# Designing a nanobody against a bacterial MmcQ/YjbR protein

The target is a bacterial DNA-binding protein of the MmcQ/YjbR family.

Target sequence: MERAAEPAERFRRLCLALPEAYEQETWGSATYRVRGRIFAMQGGEARAVTVTCKSPPGVRDAMVQEDPGRFYVPPYVGPKGWIGVRLSSAVDWAELADLIEWSYRATAPKRVAARLDGAGR

Starting nanobody, numbered sequentially rather than by an antibody scheme: QVQLQESGGGLVQAGGSLRLSCAASGSTSRVYRMGWYRQAPGKQRELVAVIFEGFGVAADSVKGRFTISRDNAKNTVYLQMDSLRPEDTAVYYCNAYVNGEGLQEYWGQGTQVTVSS

Predicted complex (target, then binder):
Amino acid sequence: MERAAEPAERFRRLCLALPEAYEQETWGSATYRVRGRIFAMQGGEARAVTVTCKSPPGVRDAMVQEDPGRFYVPPYVGPKGWIGVRLSSAVDWAELADLIEWSYRATAPKRVAARLDGAGR
Amino acid sequence: QVQLQESGGGLVQAGGSLRLSCAASGSTSRVYRMGWYRQAPGKQRELVAVIFEGFGVAADSVKGRFTISRDNAKNTVYLQMDSLRPEDTAVYYCNAYVNGEGLQEYWGQGTQVTVSS
């Protein structure tokens, strides 16, 4: 039943499409890393999967205030400015891809992230 | 190297409007994201608005009153500020993230906005 796992699997594919990104299980949940550093994580319960990634300053709080049904302040990494996203049936995938890309670019070494730039898209 | 130049600040009465501009110059073919932050006296710098590829984000305190837009051909971001209030008084800073050698962050010098009652 391919359709039942789509949100979490789609998130996984978005993360793994980035240069040198890899998945590593940490404390029972998938983390997505580049050169050892985490840029995105899966969380939540099996029925209510969430994802987290880094956010530009202030953006997490603004998004949570506008739509707390889709966004939240995650435990543990929230003080570091990470944003939580609920993978409910209302996922805006273009929006999530933009957030993931920002987190990746803020995490990856400059030379690795450069593979996403206009010269190498 | 990227340089950011803000313009459009000034003194305005409450209820009035201003339009801020931030032009990026230098190695601008790789400007990725641009946005506006502000800092009032005695406060920390805070988000005003940022524009992503497919969406924009604005702080709740300015939502409905401020509109961010961009002209990618000119590497310029605009902040249309309507229904201004005295609490909008601050130095407004443009920032940009630049692609090409990883993510590099640049800031303008700031432009003062003063809203009188």
């Amino acid at each position: 039943m391919e359709r039942a796992a789509e949100p979490a699997e789609r998130f996984r594919r978005l993360c793994l499409a980035l240069p040198e990104a890899y998945e590593q299980e940490t404390w029972g949940s998938a983390t997505y890393r580049v050169r050892g550093r985490i840029f995105a994580m899966q969380g939540g319960e099996a029925r209510a999967v969430t994802v987290t990634c880094k956010s530009p300053p202030g953006v997490r709080d603004a998004m949570v205030q506008e739509d707390p049904g889709r966004f939240y302040v995650p435990p543990y990494v929230g003080p570091k400015g990470w944003i939580g996203v609920r993978l409910s049936s209302a996922v805006d995938w273009a929006e999530l891809a933009d957030l993931i890309e920002w987190s990746y670019r803020a995490t990856a070494p400059k030379r690795v992230a450069a593979r996403l730039d206009g010269a190498g898209r | 190297q990227v340089q950011l130049q803000e313009s459009g600040g000034g003194l305005v009465q409450a209820g009035g409007s201003l339009r801020l501009s931030c032009a990026a110059s230098g190695s601008t073919s790789r400007v990725y994201r641009m946005g506006w932050y502000r800092q009032a006296p005695g406060k920390q710098r805070e988000l005003v608005a940022v524009i992503f590829e497919g969406f924009g984000v604005a702080a709740d305190s300015v939502k409905g009153r401020f509109t961010i837009s961009r002209d990618n051909a000119k590497n310029t971001v605009y902040l249309q500020m309507d229904s201004l209030r005295p609490e909008d008084t601050a130095v407004y800073y443009c920032n940009a993230y630049v692609n090409g050698e990883g993510l590099q962050e640049y800031w303008g010098q700031g432009t003062q906005v003063t809203v009188s009652s």

Every structure and outcome here is a computer prediction, with nothing measured in a laboratory.

## Phe55 to Gly and Ala58 to Thr

In the binder's CDR2 loop, Phe55 rests against target Met63, Glu95, Asp98 and Leu99, while Ala58 grazes target Ala62. Would changing Phe55 to Gly and Ala58 to Thr hurt the binder's grip?

Yes, predicted binding weakens, so the starting nanobody remains the working design. No reliable bound arrangement emerges. Losing the ring is a plausible cause, but the two effects cannot be separated.

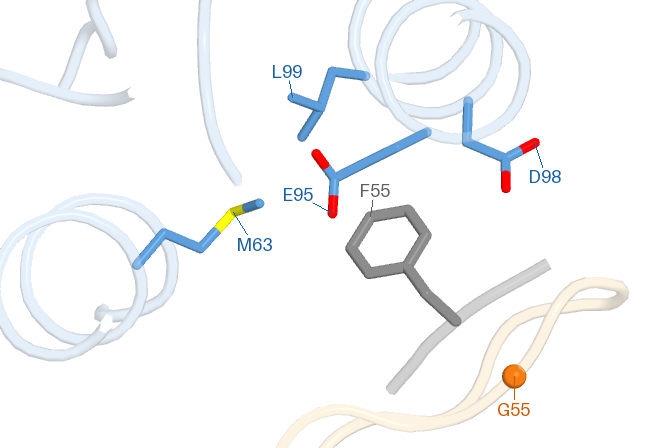
Phe55 to Gly, overlaid on the earlier pose, with the old side chain gray, the new residue orange, and target Met63, Glu95, Asp98 and Leu99 blue. Here and below, any dashes link polar atoms that lie close in one sampled model; the text counts only contacts that most of the models share.

## Glu53 to Lys and Glu101 to Asp

Binder Glu53, in CDR2, brushes target Asp98, and binder Glu101, in CDR3, brushes target Lys110 and Ala114. Suppose we order Glu53 to Lys with Glu101 to Asp: should it bind better or worse?

Far better, by prediction, and this becomes the working design. The binder shifts: Lys53 settles against target Asp98, Asp101 only grazes target Lys110, and Arg33 takes over from Tyr37 in hydrogen bonding to target Pro57's backbone. Relieving repulsion near target Asp98 may help, though neither substitution is isolated.

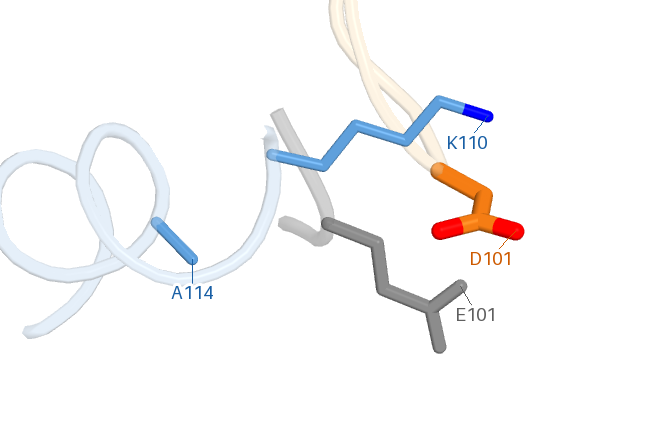
Binder Glu101 to Asp beside target Lys110 and Ala114.

## Tyr97 to Val and Asn99 to Phe

In CDR3, Tyr97 lies against target Pro57 and Trp102, and Asn99 hydrogen bonds to target Arg105 and Asp117. How does Tyr97 to Val with Asn99 to Phe fare?

It is predicted to fare far worse and is dropped. Without a trustworthy pose, we can only suspect that valine is too small to replace the ring.

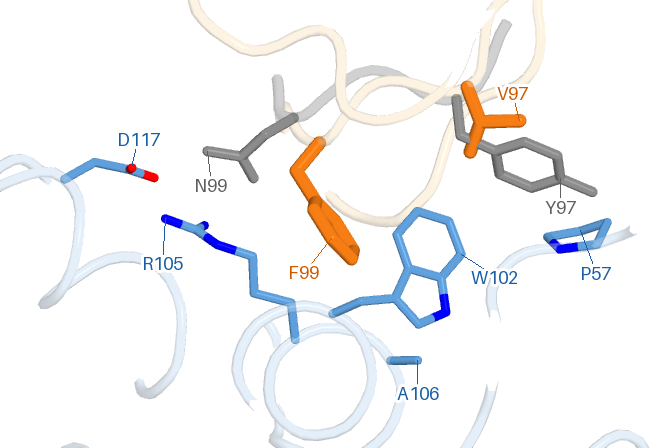
Tyr97 to Val and Asn99 to Phe with target Pro57, Trp102, Arg105, Ala106 and Asp117.

## Arg30 to Ala and Tyr97 to Trp

Arg30, in CDR1, has no lasting target contact, whereas Tyr97 meets target Pro57 and Trp102. Can Arg30 to Ala with Tyr97 to Trp be considered beneficial?

No, the pair is computed to be highly detrimental and is not kept. Trp97 touches the same partners and Ala30 has none, so the contacts leave the loss unexplained.

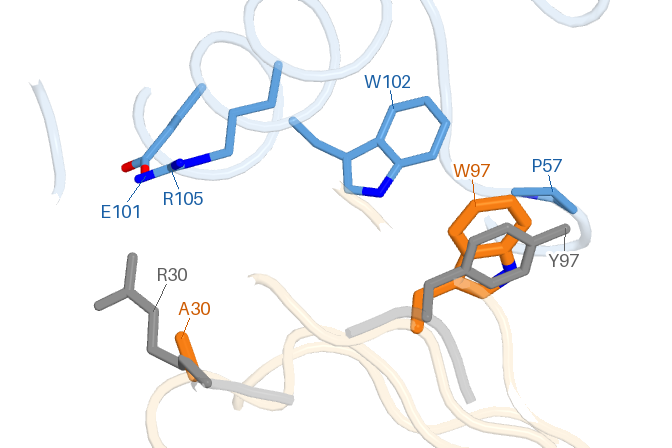
Arg30 to Ala and Tyr97 to Trp with target Pro57, Glu101, Trp102 and Arg105.

## Arg30 to Ser and Phe55 to Leu

In the working design, Phe55 covers target Val59 and Met63, while Arg30 has no regular partner. How does binding shift, if at all, with Arg30 to Ser and Phe55 to Leu?

Predicted binding shifts downward, and the working design stands. Leu55 reaches only target Met63, and binder Asp60 loses its hydrogen bond to target Gln65. Leucine may cover this nonpolar patch less well.

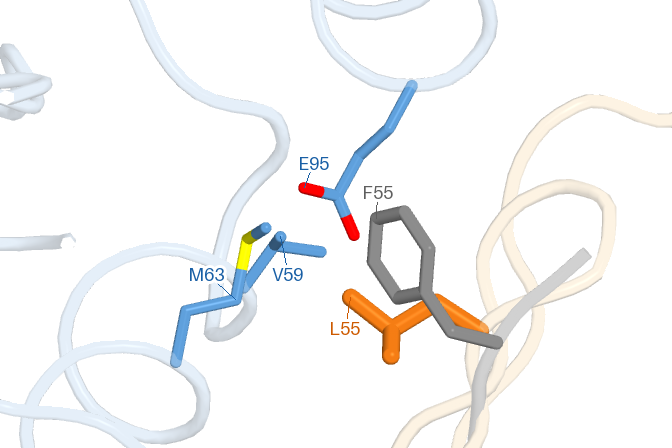
Phe55 to Leu with target Val59, Met63 and Glu95.

## Phe55 to Met

Is Phe55 to Met, which replaces the ring on target Val59 and Met63 with a flexible chain, expected to increase affinity?

No, a decrease is expected, so Phe55 stays. Met55 touches target Met63 and Glu95 but leaves Val59. Salt bridges form to target Asp98 and Lys110, while binder Asn99 loses its hydrogen bond to target Arg105. Hydrophobicity alone seems insufficient here; the ring's shape probably matters.

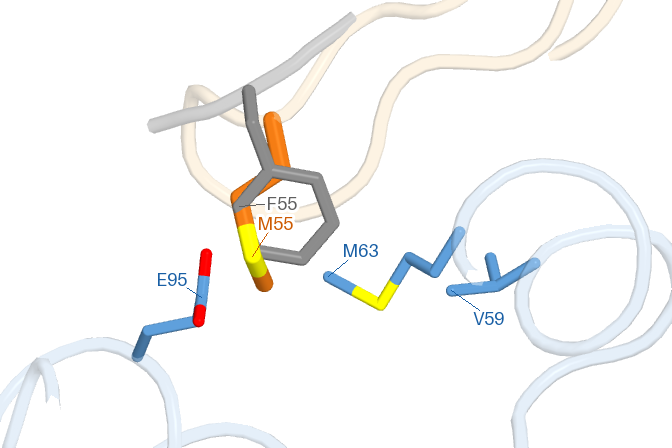
Phe55 to Met with target Val59, Met63 and Glu95.

## Tyr32 to His and Tyr97 to Glu

Tyr32, in CDR1, hydrogen bonds to target Glu101 and Arg105 and leans on target Trp102 and Arg105. Binder Tyr97 covers target Pro57 and Trp102. Would Tyr32 to His with Tyr97 to Glu hurt the grip?

Yes, modelled binding weakens greatly, and both are discarded. No dependable pose is found. A carboxylate probably suits those nonpolar target rings poorly, though histidine may share the blame.

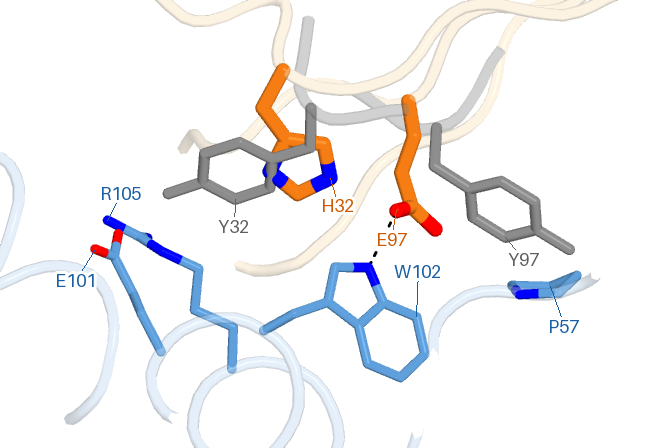
Tyr32 to His and Tyr97 to Glu with target Pro57, Glu101, Trp102 and Arg105.

## Asn99 to Phe

Asn99 to Phe gives up the side chain that hydrogen bonds to target Arg105 and Asp117. If we order this substitution alone, should it bind better or worse?

Better: predicted binding improves, and Phe99 joins the working design. Its ring lies against target Trp102, Arg105 and Ala106, taking over the latter two from binder Leu103, and binder Asp101 gains a salt bridge to target Lys110. Packing apparently outweighs the lost hydrogen bonds. This also implicates Tyr97 to Val in the earlier paired loss.

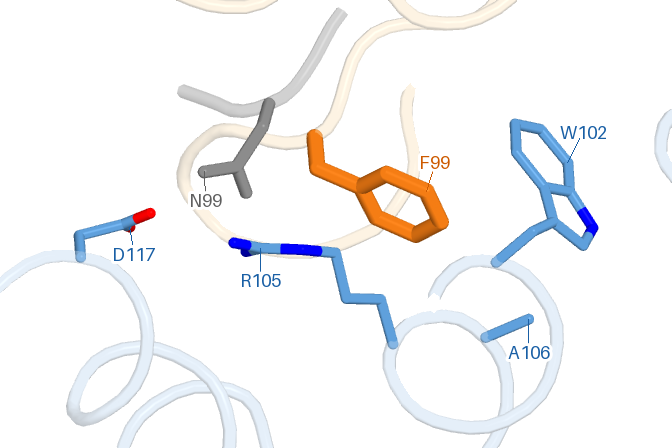
Asn99 to Phe with target Trp102, Arg105, Ala106 and Asp117.

## Val31 to Ser and Phe55 to Leu

Binder Phe55 now spans target Val59, Ala62, Met63 and Glu66, while Val31, in CDR1, makes no consistent contact. How does Val31 to Ser with Phe55 to Leu fare?

It fares worse in the prediction and is set aside. Ser31 finds no partner, and Leu55 touches only target Met63 and Glu95, again suggesting poorer coverage of the target helix.

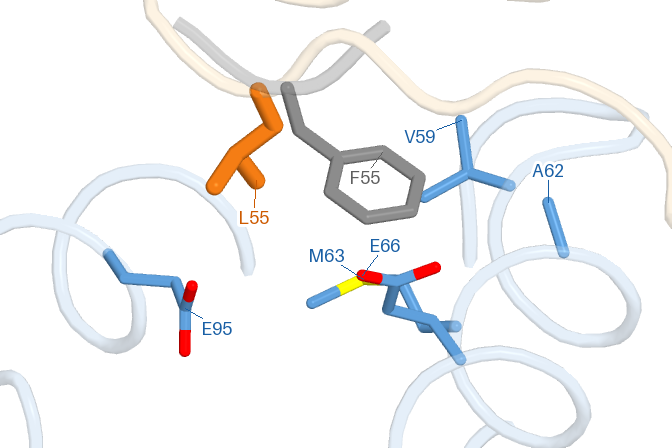
Phe55 to Leu with target Val59, Ala62, Met63, Glu66 and Glu95.

## Phe55 to Leu and Ala58 to Tyr

Binder Ala58 currently has no stable contact, while Phe55 covers the helix around target Met63. Is Phe55 to Leu with Ala58 to Tyr beneficial?

No, it is predicted to be detrimental, and neither is adopted. The binder moves, placing Leu55 on target Val59, Met63 and Leu99, with Tyr58 skimming target Ala62. Binder Phe52 leaves target Pro56 and Val59, which may offset packing gained elsewhere.

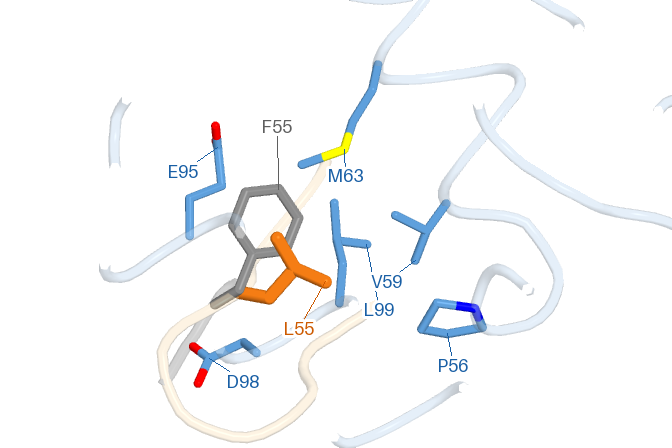
Phe55 to Leu, with the earlier binder overlaid on the new pose, near target Val59, Met63 and Leu99.

## Gly54 to Thr and Phe55 to Leu

Gly54, in CDR2, has no persistent partner, but adjoins Phe55 on the helix around target Met63. Which way does binding shift with Gly54 to Thr and Phe55 to Leu?

Computed binding shifts sharply downward, leaving the working design unchanged. Thr54 finds no partner and Leu55 retains only target Met63. A new salt bridge from binder Lys53 to target Asp98 apparently cannot compensate.

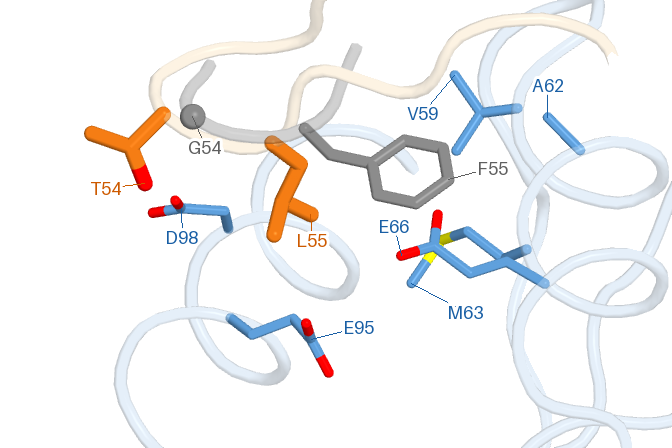
Gly54 to Thr and Phe55 to Leu with target Val59, Ala62, Met63, Glu66, Glu95 and Asp98.

## Gly54 to Thr

Is Gly54 to Thr alone, adding a side chain where the binder has no regular contact, expected to raise affinity?

No, a large decrease is expected, so glycine stays. Thr54 touches target Ala94 and hydrogen bonds to target Asp98, but the pose shifts. Binder Phe55 leaves target Val59, and binder Arg33 loses its hydrogen bond to target Pro57. Glycine may permit a loop shape that branched threonine resists.

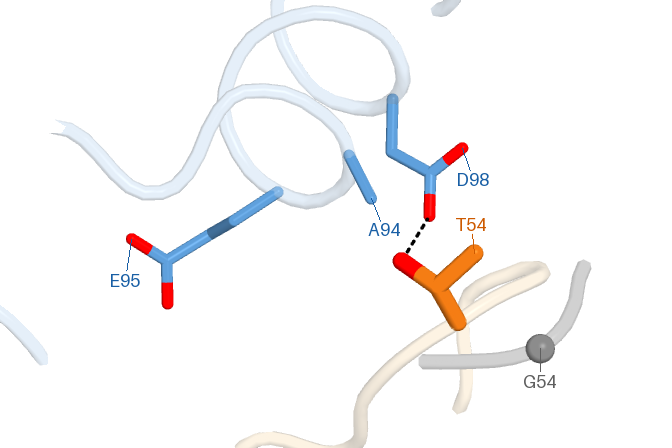
Gly54 to Thr, with the earlier binder overlaid on the new pose, near target Ala94, Glu95 and Asp98.

## Val31 to Ser and Gly54 to Thr

Neither of these binder positions steadily touches the target. Would Val31 to Ser with Gly54 to Thr loosen the grip?

Yes, predicted binding weakens greatly, and the pair is dropped. Ser31 stays unengaged, while Thr54 hydrogen bonds to target Asp98 and the backbone of target Ala94. The binder shifts and its Phe55 loses target Val59 and Ala62, suggesting that new hydrogen bonds do not repay disturbed packing.

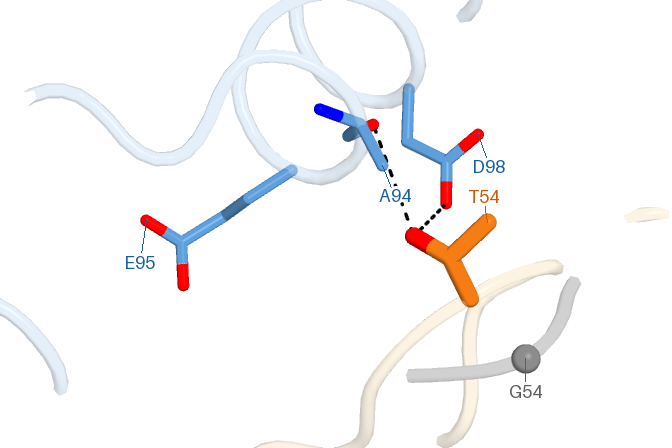
Gly54 to Thr beside target Ala94, Glu95 and Asp98, with the earlier binder superimposed on the new pose.

## Phe99 to Gly and Leu103 to Pro

In CDR3, Phe99 covers target Trp102, Arg105 and Ala106, and Leu103 also meets that tryptophan. Should an order of Phe99 to Gly with Leu103 to Pro bind better or worse?

Far worse, by prediction, so both are rejected. In a shifted pose, Gly99 merely brushes target Arg105 and Asp117, and Pro103 holds no contact. Lost packing and an altered backbone could both contribute.

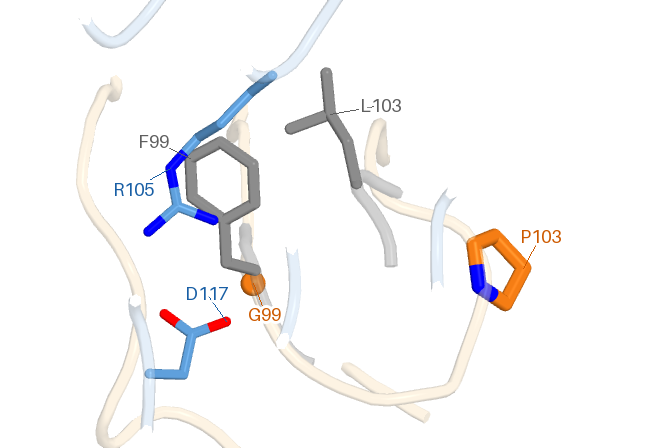
Phe99 to Gly and Leu103 to Pro, with the earlier binder overlaid on the new pose, near target Arg105 and Asp117.

## Phe55 to Leu

How does Phe55 to Leu fare by itself, replacing the ring that spans target Val59, Ala62, Met63 and Glu66?

It is predicted to fare far worse, and Phe55 is retained. Leu55 keeps only target Met63, although binder Leu47 and Val50 pick up target Gly58 and Val59, respectively. Here the loss belongs to this substitution, probably because leucine cannot reproduce the ring's broad, flat fit.

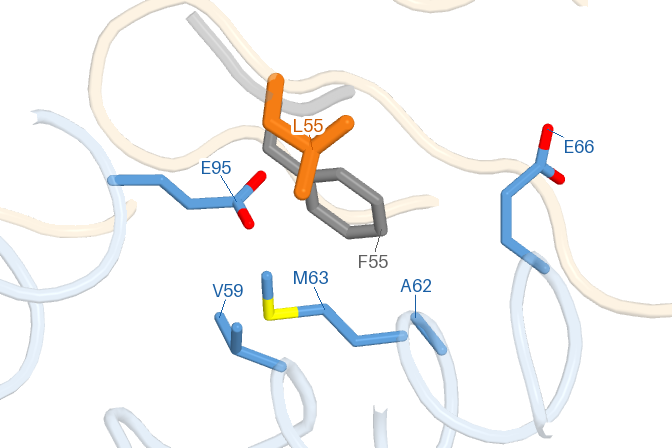
Phe55 to Leu beside target Val59, Ala62, Met63, Glu66 and Glu95.

## Ala58 to Tyr

Can Ala58 to Tyr alone, enlarging a CDR2 residue with no lasting contact, be regarded as beneficial?

No, it is computed to be strongly detrimental, and alanine remains. Tyr58 gains no stable partner, the pose shifts, and packing is lost between binder Phe52, Val57 and Asp101 and target Leu99, Glu66 and Lys110, respectively. The added bulk may change how the whole binder sits.

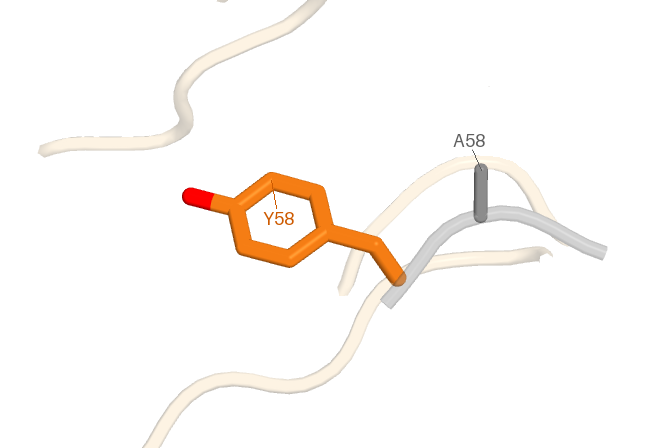
Ala58 to Tyr, with no target residue close enough to be drawn.

## Phe55 to Leu and Gly100 to Asp

Gly100, in CDR3, has no regular partner, while Phe55 lies along the helix around target Met63. How does binding shift with Phe55 to Leu and Gly100 to Asp?

Modelled binding shifts downward, and neither is kept. Asp100 stays unengaged, and Leu55 meets only target Met63 and Glu95. The missing ring probably matters, but the contacts do not clearly explain why the drop is milder than with leucine alone.

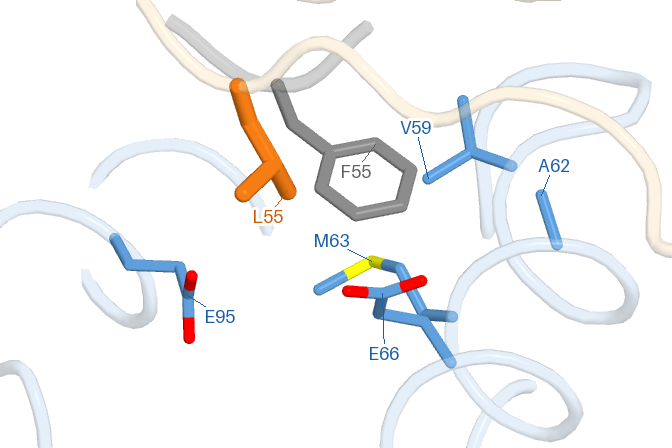
Phe55 to Leu among target Val59, Ala62, Met63, Glu66 and Glu95.

## What the target wants from a binder

The best design carries Glu53 to Lys, Asn99 to Phe and Glu101 to Asp. It is predicted to bind far better than the start, through a confidently modelled interface.

Final sequence: QVQLQESGGGLVQAGGSLRLSCAASGSTSRVYRMGWYRQAPGKQRELVAVIFKGFGVAADSVKGRFTISRDNAKNTVYLQMDSLRPEDTAVYYCNAYVFGDGLQEYWGQGTQVTVSS

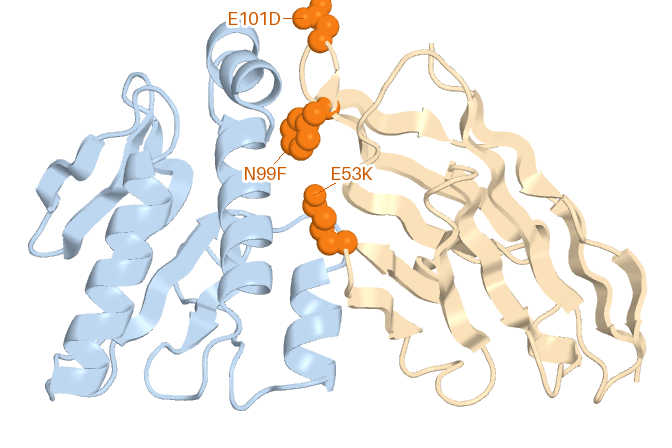
The final complex, with the target pale blue, the binder pale orange and the side chains that differ from the start as orange spheres.

The predictions favor aromatic side chains on two patches. In CDR2, Phe55 covers the target helix from Val59 to Glu66, where leucine and methionine do less well. In CDR3, Tyr97 and Phe99 gather around target Trp102, joined by binder Tyr32, Arg33, Phe52 and Leu103.

Around these patches, the favored design matches charges: binder Lys53 lies against target Asp98, while binder Asp101 and framework Lys63 form salt bridges with target Lys110 and Glu66, respectively. Their individual contributions remain untested.

The predictions also favor keeping binder Gly54 and Ala58 small, although neither steadily touches the target. They argue against replacing Tyr97, removing the rings at binder positions 55 and 99, or gaining hydrogen bonds at the expense of that packing.